# Tuning a minibinder against FliS

The target is the flagellar secretion chaperone FliS from Desulfuromonadia.

Target sequence: MLTPFNQYQNTQVGTASPEKILIMLYDGAINFSKIALERMEKKDLAGKGKYISKAQAIVSELMNTLNHDVGGGIAQRLEQLYIYVIDEYINANINNSPRALENAIRILTVLRDSWVEAIDIWKRERDAVPPSVHQPGYVAGQAR

Starting binder: VASSPFDEMFRRYGVEAIGKILLRQLRKLVADGRVPREVVEAVEDFERYYRELAREEARRRARR

Structure prediction before any mutation:
């Protein structure tokens, strides 16, 4: 990828891809959790606490931006999983528990991978729509 | 946040489809072992949720 300016121009208008935003948040939380785990193993308690706090802030943002009106029971279940991850961050920090960080990373990775799979299915169905795109004059890559 | 990325994702990909993918991935995690009790409980809760949705759909069709 060239420069941030080129990326900004390509994503235009604050309506930048919501799937990219969501995946970036998960990747950030996972990465900060992995850094915190490394700091804990090195006995760097200040660094551990710093990166747990950064990861927890991202997971709190994910939880606070859930739309329960649209997501219904699935949003409720996601919220429960986010609450669990936040509890594991608290446990990891208070008890210096590498297992709690590992649990948080595994759950967040499952969530991230689930969104990636949903996106991939949607893209494949969009790209492979010749049977359901039988309107006269329609061709792949053309707006109707 | 005024426009949640969850809002677009739920509408675009379908809430129930996302939930089924998530449940399948969580089941794999449980099957691999060494998971916290809370993950097992989340799987059971998701399974109950989808069973109830299936029962509600069946009852609605039977009333027609």
């Amino acid at each position: 990828m060239l420069t941030p300016f080129n990326q900004y121009q390509n994503t235009q208008v604050g309506t930048a891809s919501p799937e990219k935003i969501l995946i970036m948040l998960y990747d950030g939380a996972i990465n900060f959790s992995k850094i915190a785990l490394e700091r804990m193993e090195k006995k760097d308690l200040a660094g551990k606490g710093k990166y747990i706090s950064k990861a927890q802030a991202i997971v709190s943002e994910l939880m606070n931006t859930l739309n329960h009106d649209v997501g219904g029971g699935i949003a409720q279940r996601l919220e429960q999983l986010y609450i669990y991850v936040i509890d594991e961050y608290i446990n990891a920090n208070i008890n210096n528990s590498p297992r709690a960080l590992e649990n948080a990373i595994r759950i967040l990775t499952v969530l991230r991978d689930s969104w990636v799979e949903a996106i991939d299915i949607w893209k494949r169905e969009r790209d492979a729509v010749p049977p359901s795109v039988h309107q006269p004059g329609y061709v792949a890559g053309q707006a109707r | 946040v005024a426009s949640s990325p969850f809002d677009e994702m739920f509408r675009r990909y379908g809430v129930e489809a996302i939930g089924k993918i998530l449940l399948r991935q969580l089941r794999k995690l449980v099957a691999d072992g060494r998971v916290p009790r809370e993950v097992v409980e989340a799987v059971e809760d998701f399974e109950r949720y989808y069973r109830e949705l299936a029962r509600e759909e069946a009852r609605r069709r039977a009333r027609r």

Every structure and binding effect described here is computed rather than measured.

## Contacts across the three binder helices

The starting binder is the first template, the design a candidate must beat. What happens with P to R at position 5 and Y to H at position 49, where proline touches target P18 and tyrosine lies against target G73, I74 and R77?

Prediction: The candidate is far inferior by the score. It cannot be placed reliably on the target, and neither substitution can be blamed alone.

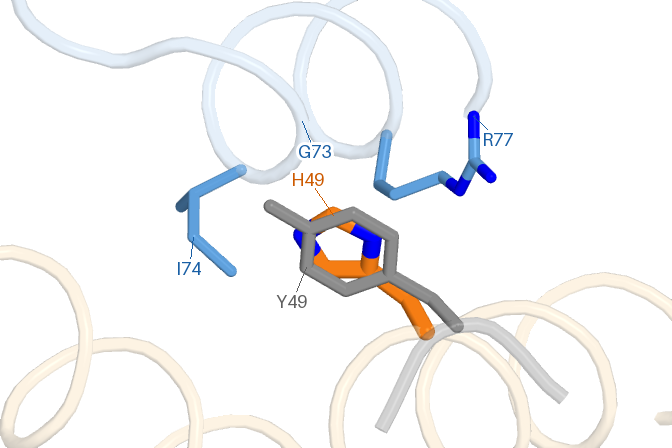
Y to H at position 49, with the old side chain gray, the new one orange, and target G73, I74 and R77 blue. These views use one predicted model apiece and draw its polar contacts as dashes; the text counts only contacts that most of the models share.

Binder G19, in helix 2, only grazes target I74. What does G to M at position 19 do?

Prediction: Binding is expected to weaken. Methionine reaches target I74, as does binder F10, but binder Y49 loses that contact, and binder M9 and L22 lose contacts elsewhere. The added bulk may unsettle the surrounding fit.

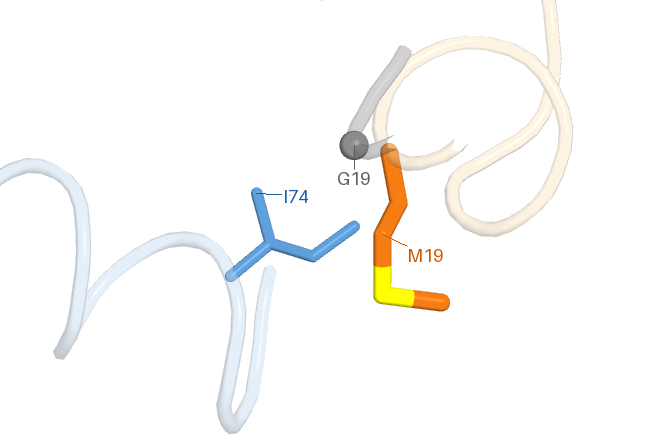
G to M at position 19, beside target I74.

How about G to K at position 19, replacing the same glycine near target I74?

Prediction: This candidate is far inferior by the score, with no dependable bound arrangement. Both results suggest little room here, and lysine may also pay for bringing charge to a nonpolar surface.

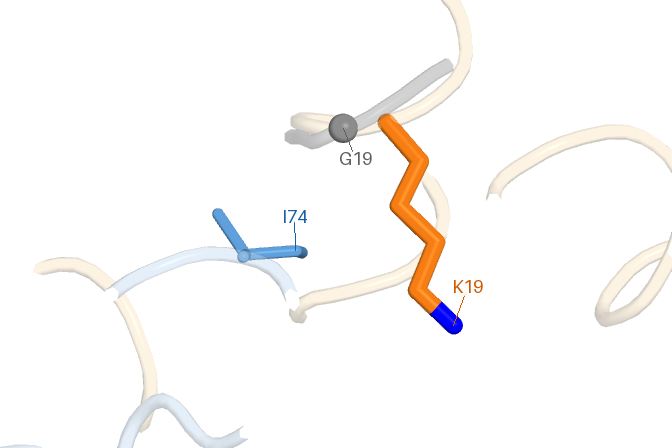
G to K at position 19, beside target I74.

Binder L22, in helix 2, rests against target L78, L111 and S114. What follows from L to P at position 22?

Prediction: The substitution is predicted to weaken binding greatly, and no reliable complex emerges. Proline lacks the backbone hydrogen a helix uses for hydrogen bonding, so it probably distorts helix 2 while removing leucine's packing.

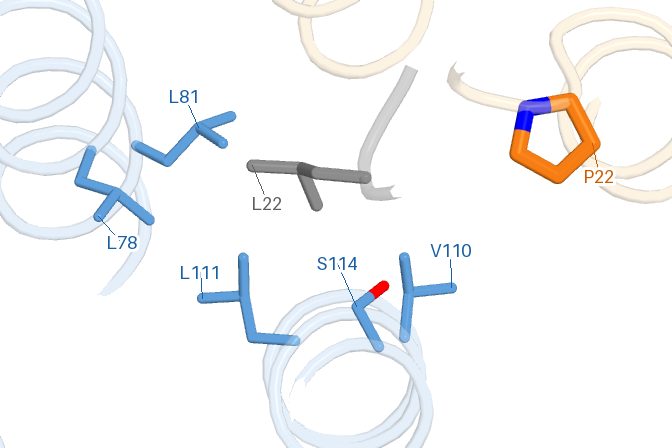
L to P at position 22, overlaid on the template's pose, with target L78, L81, V110, L111 and S114.

One turn along, binder L26 touches target V110. What is the effect of L to A at position 26?

Prediction: By the score, the candidate is far inferior, and its placement is uncertain. Alanine suits helices, so lost hydrophobic bulk is the likelier cause.

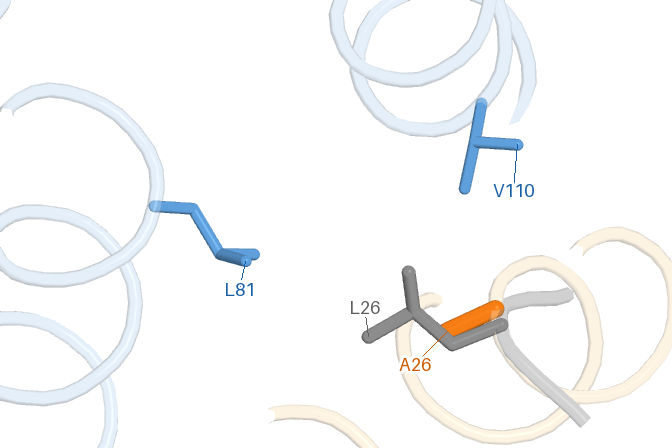
L to A at position 26, with target L81 and V110.

## Helix 1 and the pocket at target Y82

Binder F6 sits among target L22, L62, T65, L66, Y82 and W115. How does F to W at position 6 fare?

Prediction: The candidate is about level by the score, so the template stays. Tryptophan keeps similar packing, reaches target L78 and hydrogen-bonds to the backbone of target L62. The cost of fitting a larger ring may offset those gains.

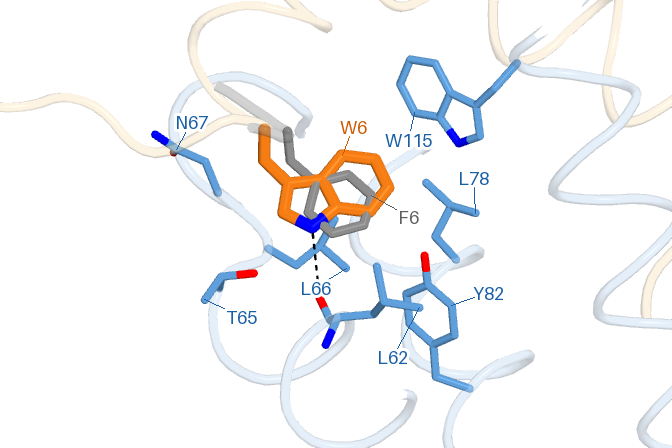
F to W at position 6, with target L62, T65, L66, L78, Y82 and W115.

What if the phenylalanine in that pocket gives way to a polar side chain, with F to Q at position 6?

Prediction: This substitution is predicted to strengthen binding greatly, and the candidate becomes the template. Glutamine touches target L22, L62, L66 and Y82, hydrogen-bonding to both the L62 backbone and Y82. Binder P5 gains target I21 and L22, and binder F10 gains target I74. Since tryptophan also bonds to that backbone, the advantage plausibly comes from the Y82 bond and a slimmer shape that lets helix 1 settle.

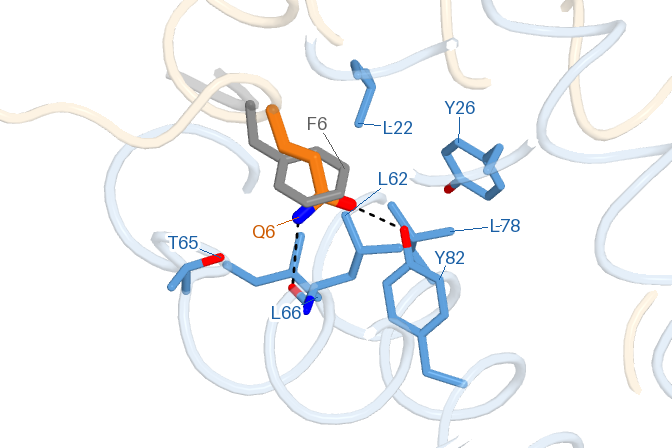
F to Q at position 6, with target L22, Y26, L62, T65, L66, L78 and Y82.

Binder P5 now touches target F5, P18, I21 and L22, while binder Q25 touches target S114 and hydrogen-bonds to target E117. What comes of P to W at position 5 together with Q to S at position 25?

Prediction: The pair is far inferior by the score. Tryptophan retains only target P18 and I21, and serine bonds to target S114 but loses E117. Either loss could matter. Proline often suits the start of a helix, though its role here is not isolated.

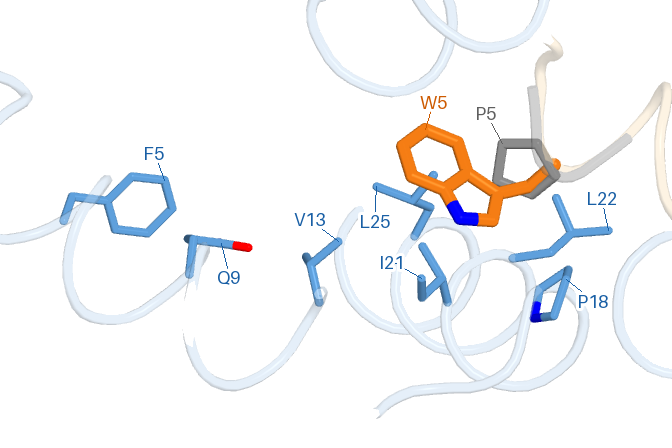
P to W at position 5, with target residues including F5, P18, I21 and L22.

Binder Q6 bonds to target L62 and Y82, and binder Y49 covers target G73, I74 and R77. What about Q to A at position 6 with Y to L at position 49?

Prediction: Binding is expected to weaken sharply. Alanine loses the hydrogen bonds and scarcely reaches target L22 and L66, while leucine loses target I74. Emptying the pocket is a plausible cause, although the two effects cannot be separated.

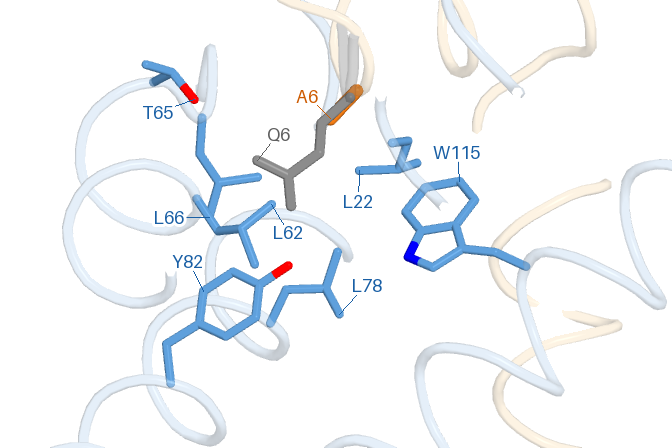
Q to A at position 6, with target residues including L22, L62, L66 and Y82.

## Helix 3 and the loop before it

Binder D45 forms a salt bridge with target R77. What does D to E at position 45 change?

Prediction: The candidate is far inferior by the score. Glutamate touches target R77 without the salt bridge, and binder Y49 loses R77, although binder A42 gains target L81. The extra length may spoil the local geometry, but the contacts do not fully explain so large a drop.

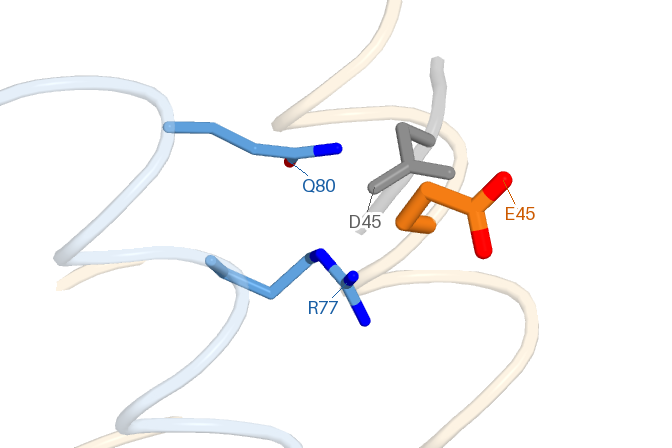
D to E at position 45, with target R77 and Q80.

In the loop, binder P36 leans on target Y84 and N103. How does P to A at position 36 compare?

Prediction: It is predicted to weaken binding. Alanine keeps target Y84 but loses N103, and binder M9 loses target L22. Proline's rigidity may help hold the loop in place.

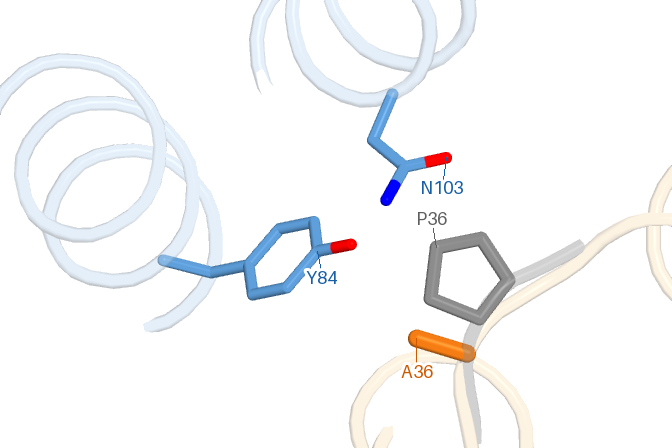
P to A at position 36, with target Y84 and N103.

## Along the target helix from D113 to W122

Binder Q25, in helix 2, touches target S114 and hydrogen-bonds to target E117. What results from Q to R at position 25?

Prediction: The candidate is superior by the score and becomes the template. Arginine lies against target D113 and S114 and forms a salt bridge with target E117. A long, positive side chain likely complements this acidic patch.

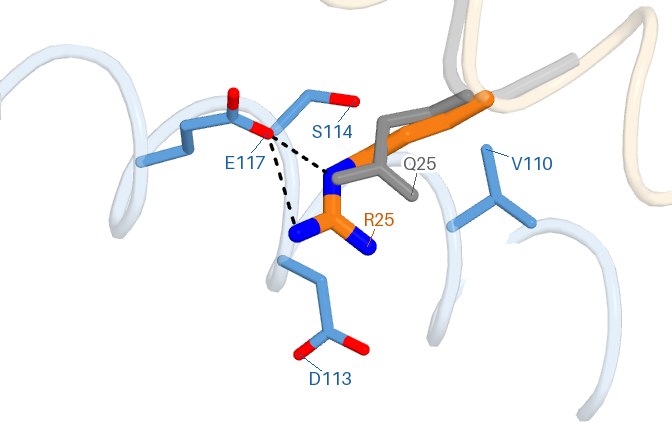
Q to R at position 25, with target V110, D113, S114 and E117.

Binder Y13, in helix 1, meets target I119 and W122. Where does Y to L at position 13 rank?

Prediction: Computed binding is essentially unchanged, and tyrosine stays. Leucine keeps those contacts and adds target W115 and A118, while binder L22 loses target L78. The gains and the loss may cancel.

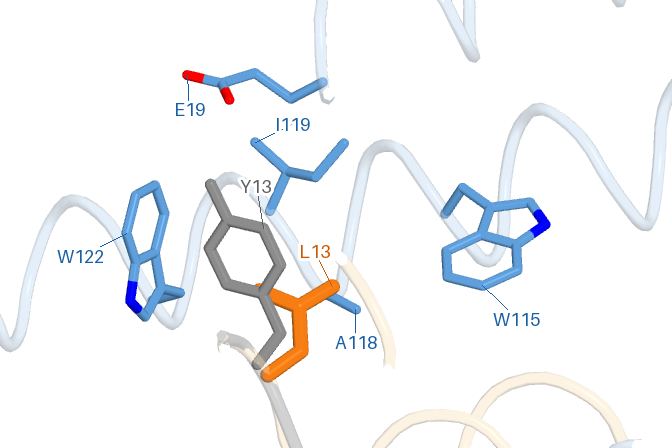
Y to L at position 13, with target E19, W115, A118, I119 and W122.

## The helix 3 face and the interface edges

Binder A42 hardly reaches target L81, whereas binder Y49 contacts target G73, I74 and R77. What happens with A to L at position 42 plus Y to A at position 49?

Prediction: Together they are predicted to strengthen binding, and both enter the template. Leucine meets target Q80, L81 and Y84, while alanine keeps only target R77. Binder L26 and F46 also gain target L81, though helix 1 gives up contacts with target L66, N67 and V70. Closer packing around L81 may explain the gain, but neither substitution is tested alone.

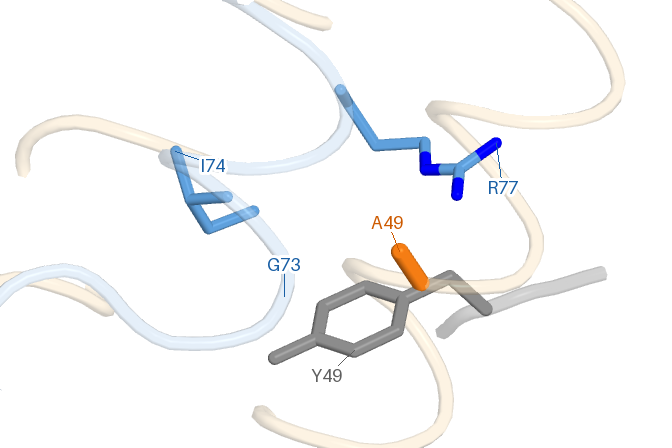
Y to A at position 49, with target G73, I74 and R77.

Farther along helix 3, binder L53 touches target I74. What does L to Y at position 53 bring?

Prediction: The candidate roughly ties by the score and is not kept. Tyrosine makes no lasting target contact, but binder Y50 picks up target I74, perhaps compensating. Binder D45 also loses its salt bridge, which suggests that this bridge alone does not explain the result at position 45.

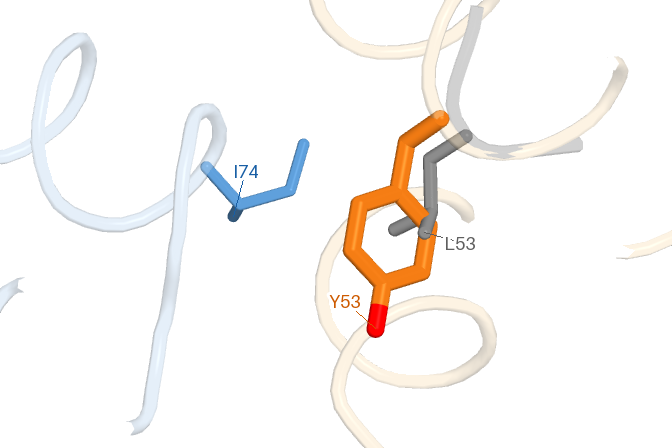
L to Y at position 53, beside target I74.

Binder R24, in helix 2, forms a salt bridge with target E117. How does R to Q at position 24 turn out?

Prediction: Modelled binding stays about the same, and the template is retained. Glutamine has no consistent contact with the target. Binder R25 also pairs with target E117, which may make the bridge from position 24 dispensable.

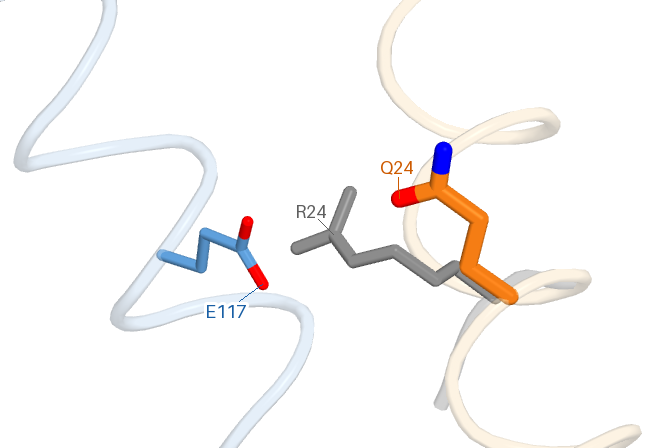
R to Q at position 24, beside target E117.

## The whole interface

The best candidate carries F to Q at position 6, Q to R at position 25, A to L at position 42 and Y to A at position 49. It is far superior to the start by the score, and its interface is predicted with confidence.

Its sequence: VASSPQDEMFRRYGVEAIGKILLRRLRKLVADGRVPREVVELVEDFERAYRELAREEARRRARR

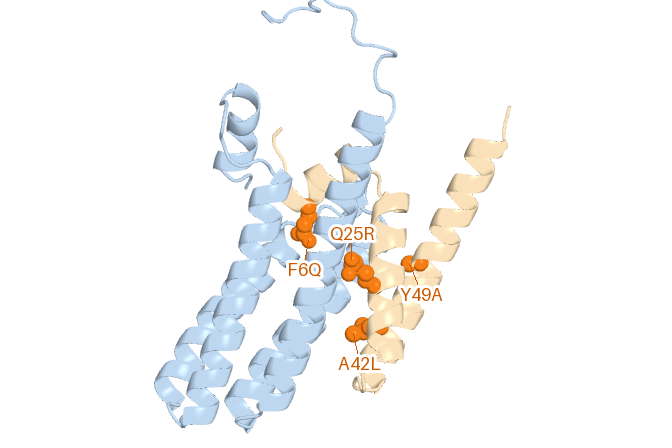
The whole complex, with the target pale blue, the binder pale orange and side chains that differ from the start as orange spheres.

The predictions favor a hydrophobic binder face with well-placed polar groups. Glutamine at position 6 supplies hydrogen bonds to target Y82 and the L62 backbone. Arginine at position 25 complements target E117, and aspartate is preferred to glutamate at position 45, opposite target R77. Leucines at positions 22 and 26 cover target L78, L81, V110 and L111, and leucine at position 42, paired with alanine at 49, extends that packing to target Y84.

Binder positions 13, 24 and 53 tolerate the substitutions tried. The predictions argue against long side chains at position 19, proline at 22, trimming the leucine at 26 and exchanging the loop proline at 36 for alanine. Keeping proline at position 5 also looks prudent, though that evidence comes only from paired substitutions.